The target is a ComEA family DNA-binding protein from a Methylococcaceae bacterium.

Target sequence: MIKYFIFLLFFSITLHAEPININTSNATEVANALNGIGLKKANAIIDFREKNGPFSSLNELTRVKGIGQKTLNKNQHNINFANP

Starting binder: SSPAEIHAVYLQNAYDEIEELINNGELDKAISKIEEVESTIKLFVSMAEGEERLQFLKFAAKFYKNVGDVFEEYAEQQ

Co-folded model of the target and the binder:
Amino acid sequence: MIKYFIFLLFFSITLHAEPININTSNATEVANALNGIGLKKANAIIDFREKNGPFSSLNELTRVKGIGQKTLNKNQHNINFANP
Amino acid sequence: SSPAEIHAVYLQNAYDEIEELINNGELDKAISKIEEVESTIKLFVSMAEGEERLQFLKFAAKFYKNVGDVFEEYAEQQ
């Protein structure tokens, strides 16, 4: 158990991902691309976007329940805001 | 949906459950769920090949990194 966990942790720190378009991606794609965001928070992002329109800045993301500045700091280089 | 996408959703749902357990202080239950997920990951890796296996390994690596971060945050708050 622990040996696989440690191996995969080292593997994960070398992974690279292209920035995700937060305004066009679905919940699964958001959860895959962003750190510390599972399906529940990803769905909350989609729901917020559906109700309030496209995000224009990182600060708007903090208005989503469960998304705080610490989460944004982890992900700031992985998000783009191109309009749909 | 592709097999890799199905596995990603499984891991995303598992992450949500584990995060909640850790944040509630239910560490024994979180560890039990992690062990269940680890067994499932081993099965998926053994069955997958080529590009599908690589994609699944990326999903699994992200799962463990995210879980590790939650444990770290919990420990820092104690």

All structures and binding effects described here were predicted by computer, and none should be taken as an experimental result.

The first trial, D16T on the binder's first helix, brought a large predicted loss. D16 had rested against target residues G38, L39 and K40, hydrogen bonding to the backbone of the latter two. With threonine there, the binder could not be placed with confidence. Aspartate is well suited to accepting hydrogen bonds from exposed backbone NH groups, and an uncharged, branched threonine probably could not do the same job.

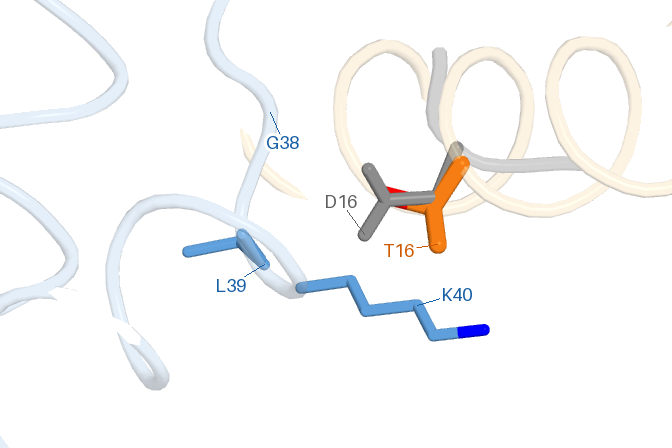
D16T beside target G38, L39 and K40, with the old side chain in gray, the new one in orange and the target's residues in blue. Here and below, any dashes link polar atoms that lie close in one sampled model; the description keeps to bonds found in a majority of the models.

N66D, on the third helix, gave a predicted gain. Both side chains hydrogen bonded to the backbone of target G36, and after the swap the binder's K62 added a bond to the backbone of target A31. Aspartate keeps asparagine's shape but adds a negative charge, which may suit this lysine-rich part of the target. The design with D66 became the best so far.

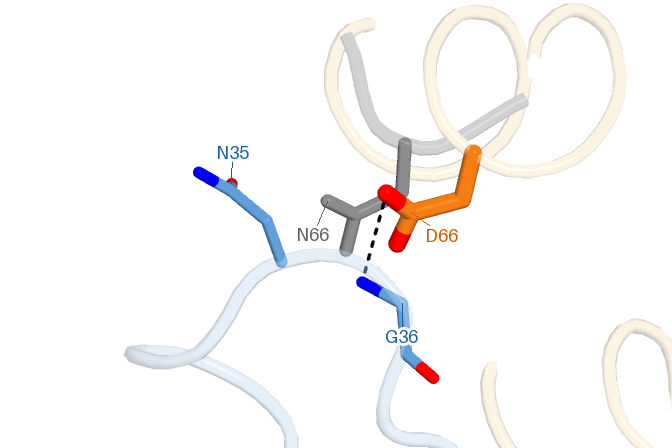
N66D with target N35 and G36.

Y15F, on the first helix, made no real difference to predicted binding and was not kept. Phenylalanine lay against the target's G36, I37 and G38 just as tyrosine had. Glycines leave the backbone open for a flat ring to rest on, so the ring probably mattered more than its hydroxyl.

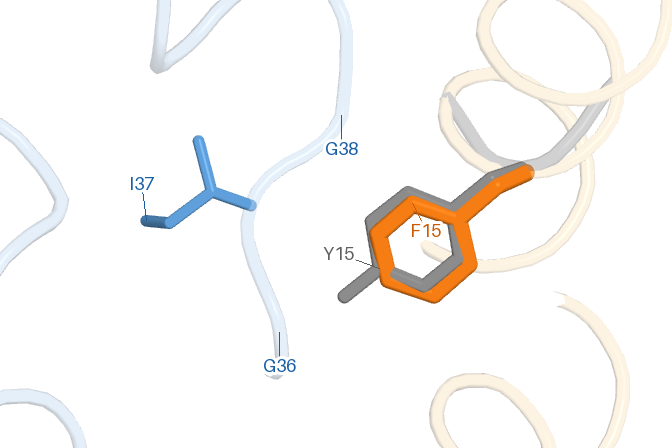
Y15F at target G36, I37 and G38, with the old binder laid onto the new pose.

Trial 4 combined A8S, V9I and Q12N on the first helix, for a large predicted gain. A8 had only grazed target N32, whereas serine hydrogen bonded to it. The shorter N12 gave up glutamine's bond to the backbone of target T28, but still bonded to N32 and packed against A31 and L39. I9, like valine before it, just brushed target T28 and L39.

The binder also shifted, bringing its L57 against target L9. Small polar side chains may fit well around the target's N32, though no single swap can take the credit. All three were carried forward with D66 as the best design so far.

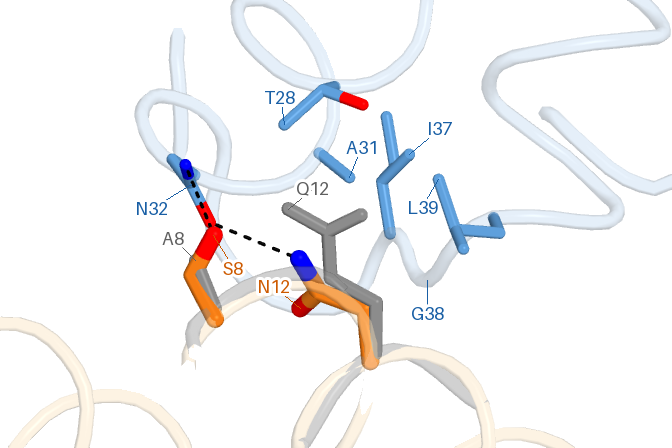
Q12N and A8S among target T28, A31, N32, I37, G38 and L39, with the old binder laid onto the new pose.

With F59Y, on the third helix, the prediction held steady. Either ring packed against target N32, and the added hydroxyl found no evident partner on the target. F59 stayed.

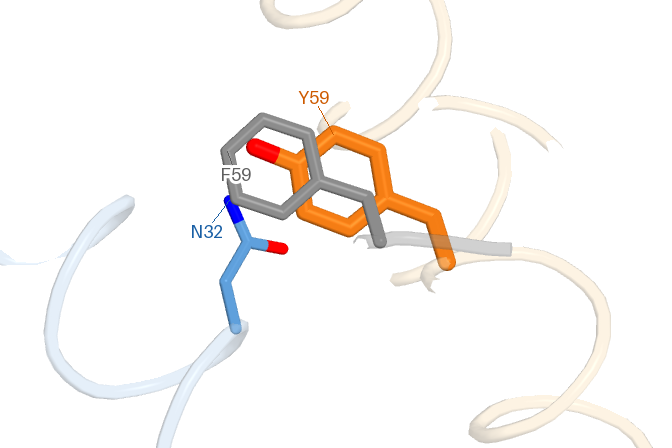
F59Y next to target N32.

S8M came next and produced a large predicted loss. Methionine still touched target N32, but serine's hydrogen bond was gone. The binder moved, its L57 left target L9, and its K62 lost a bond to the backbone of target I37. Position 8 seems to favor a small hydrogen-bonding side chain, and methionine's bulk may have disturbed the fit well beyond that spot.

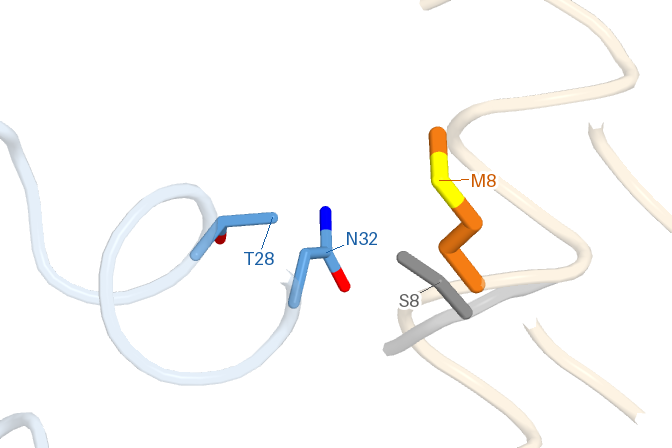
S8M with target T28 and N32.

Swapping in N13S on the first helix left predicted binding about level. Both residues only skimmed target L39, suggesting a place at the rim of the interface. The binder's N12 picked up contact with target G38 while its L57 lost target L9, and the swap was set aside.

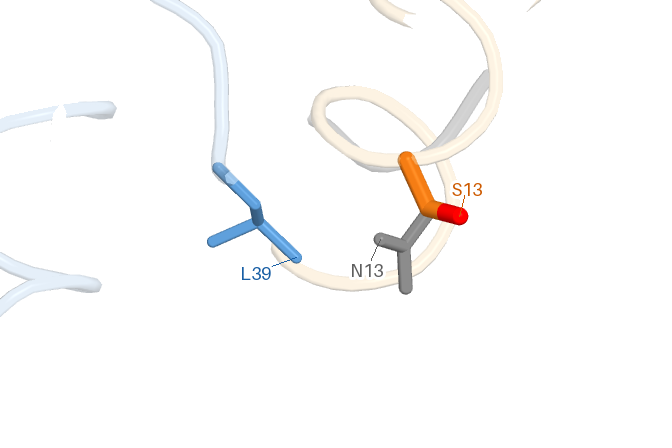
N13S near target L39.

Trial 8 made N12L, D16G and E73W together, and the predicted loss was large. Leucine kept the packing against target A31 and L39 but could not hydrogen bond to N32. Glycine gave up all of D16's contacts, and tryptophan, on the third helix, dropped E73's salt bridge to target K74 without settling anywhere else on the target.

In the shifted pose, the binder's E20 formed a salt bridge with target K40, while its K62 lost the bond to target I37. Given the earlier result with D16T, removing D16 was a likely contributor, although the other swaps also removed polar contacts.

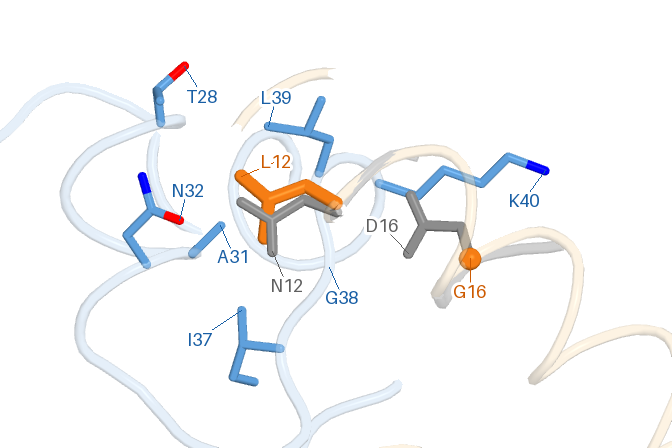
N12L and D16G among target T28, A31, N32, I37, G38, L39 and K40.

A set of third-helix swaps, L57V, A61V and D69F, led to a predicted loss. As the binder shifted, position 57 moved from target L9 to F11, and position 61 from target F10 to L8. F69 leaned on target K74 where aspartate had made a salt bridge. Losing that charge pair may have hurt, as may placing valines, which are less comfortable in a helix, against the target's hydrophobic N-terminal stretch.

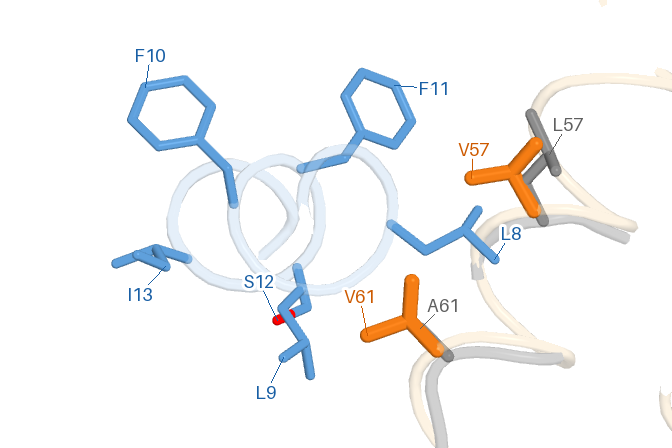
A61V and L57V along target L8, L9, F10, F11, S12 and I13.

Y15H, A61M and E73D together also registered a predicted loss. Histidine kept tyrosine's contacts with target G36, I37 and G38. M61 met target F11 instead of F10, and the shorter D73 paired with target K70 instead of K74. The pose changed, separating binder L57 from target L9 and ending binder D66's packing against target N35. Each swapped residue still had a partner, so the contacts do not single out a cause.

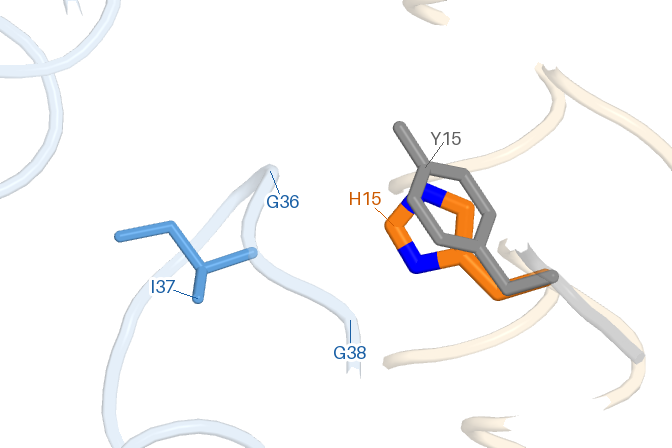
Y15H against target G36, I37 and G38.

Trial 11 joined Y15F with E20D and K65R, with neither a predicted gain nor a loss. F15 stayed on target G36 and G38, though no longer on I37. D20 came lightly up to target K40, where glutamate had made no lasting contact, and R65 brushed target N35 as lysine had. These conservative swaps preserved the ring and both charges, which may explain the tolerance. None was adopted.

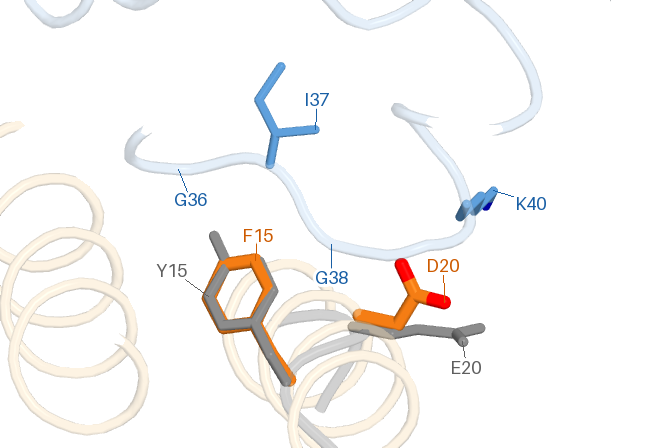
Y15F and E20D with target G36, I37, G38 and K40.

A large predicted loss followed E19M, A60V and E73R. On the first helix, methionine replaced E19's salt bridge to target K41 with simple packing. Arginine lost E73's bridge to target K74, and position 60 had no stable contact with the target in either form. The binder's D16 also stopped packing against target L39, and its L57 against target L9. Removing acids that faced lysines, and making one of them positive, plausibly spoiled the charge match.

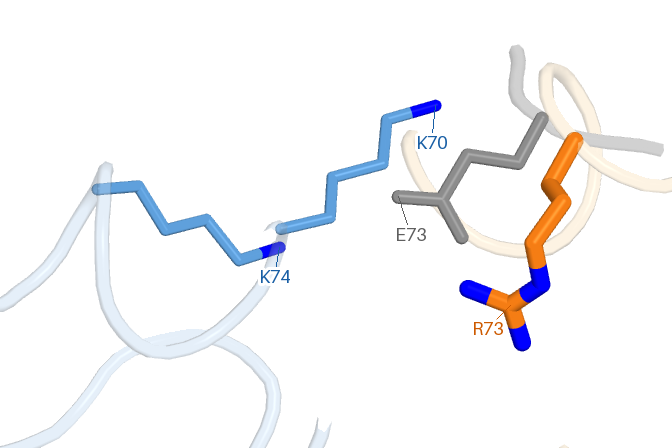
E73R near target K70 and K74.

Trial 13 tested Y15D, F59L and D66Q, and it too ended in a large predicted loss. Before the swaps, Y15 had covered target G36 through G38, F59 had rested on target N32, and D66 had touched target N35 while bonding to the G36 backbone. Afterward there was no reliable pose to inspect. The binder had given up both rings and the charge at 66, and any of those changes could have mattered.

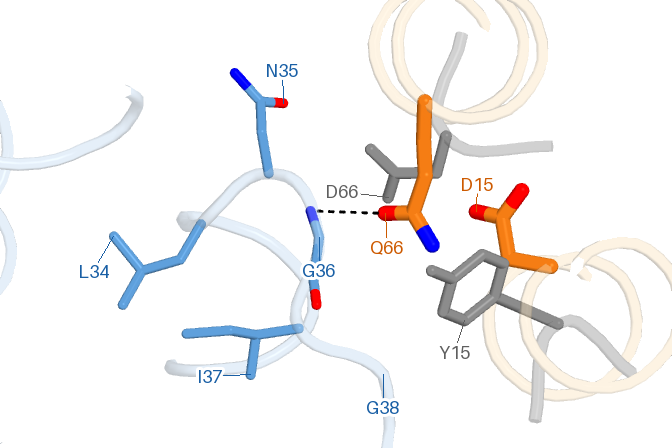
D66Q and Y15D around target L34, N35, G36, I37 and G38.

V45L, on the second helix, was essentially neutral in the prediction and was not kept. Neither side chain held a contact with the target. The binder's L57 again came away from target L9, which suggests that this contact was dispensable.

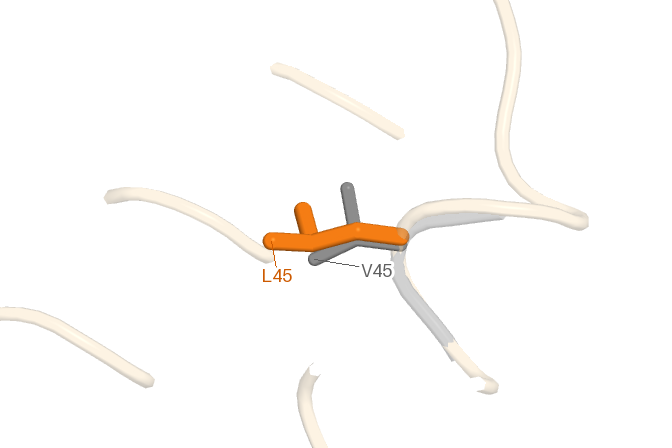
V45L, with no target residue close enough to be drawn.

Putting methionine at three positions, through N12M, A61M and Y64M, resulted in a predicted loss. M12 spread across target T28, A31, N32 and L39 but lacked asparagine's hydrogen bond to N32. Positions 61 and 64 both lost their contact with target F10.

The binder's I9 now packed against target T28, but its S8 no longer bonded to target N32, its D16 stopped packing against target L39, and its K62 lost the bond to target I37. Broader nonpolar contact apparently did not make up for the missing hydrogen bonds and the packing on F10.

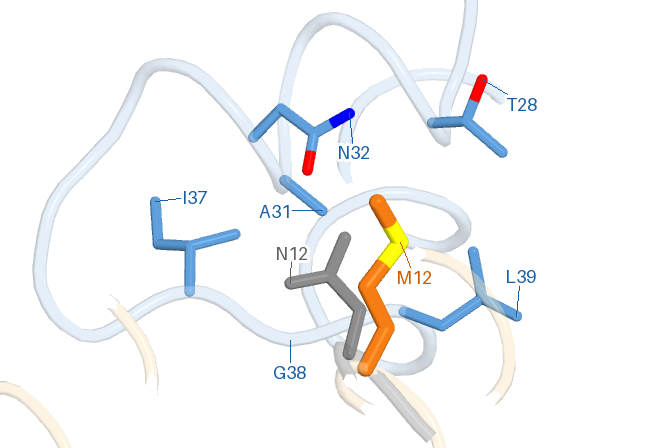
N12M among target T28, A31, N32, I37, G38 and L39.

Y15F was tried alone again, now on the design carrying S8, I9 and N12, and predicted binding hardly moved. The ring kept its place on target G36, I37 and G38, although binder D16 lost its packing against target L39. The hydroxyl again looked optional, and Y15 was retained.

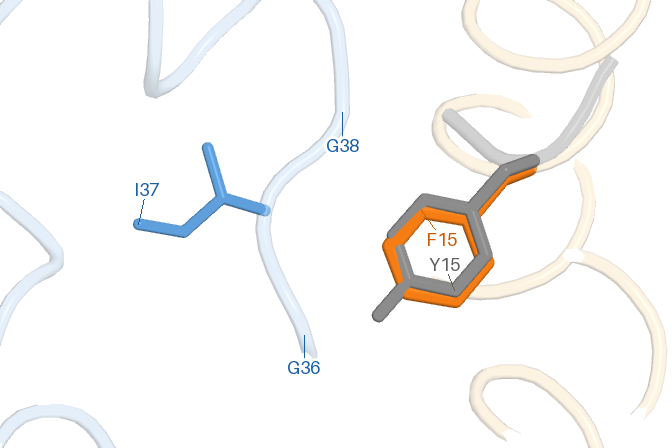
Y15F over target G36, I37 and G38.

On its own, K65R left the prediction much as it was. Arginine hydrogen bonded to target N35, which lysine had only grazed, but the binder shifted and its L57 parted from target L9. The new bond brought no evident net benefit, so K65 stayed.

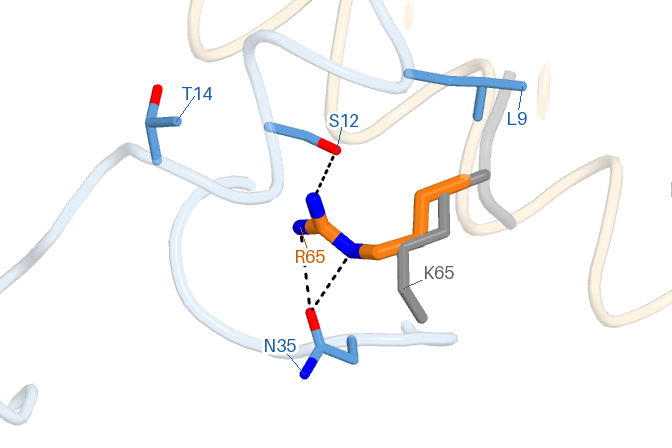
K65R with target L9, S12, T14 and N35.

The best design overall came from trial 4 and carried A8S, V9I, Q12N and N66D. It showed a large predicted gain over the starting binder, with a confidently modelled interface.

Final binder: SSPAEIHSIYLNNAYDEIEELINNGELDKAISKIEEVESTIKLFVSMAEGEERLQFLKFAAKFYKDVGDVFEEYAEQQ

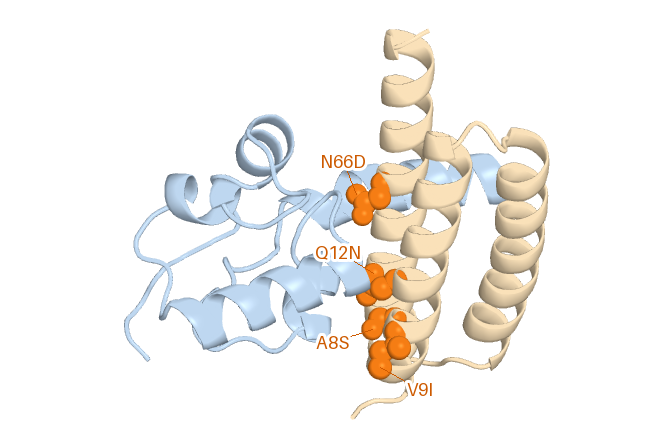
The whole final complex, with the target in pale blue, the binder in pale orange and the side chains that differ from the start as orange spheres.

For this target, the predictions favor a binder that hydrogen bonds to the stretch from A31 to K40. On the binder's first helix, that means small polar residues, S8 and N12, facing target N32, and aspartate at 16 for the backbone of target L39 and K40. Position 15 suits tyrosine or phenylalanine over the glycine-rich loop. On the third helix, the favored residues are aspartate at 66 for the target's G36 backbone, lysine at 62 for the backbone of target A31, L34 and I37, and either of those aromatics at 59 against target N32.

Around this center, the favored design pairs binder E19 with target K41, and D69 and E73 with target K74, while A61 and Y64 rest on target F10. Those positions were changed only in combination, so their individual worth is less certain. The predictions argue against replacing D16, putting a bulky side chain at 8, and, more tentatively, trading N12 or the lysine-facing acids for hydrophobic or positive residues. The modest swaps tried at binder positions 13, 20, 45 and 65 offered little either way.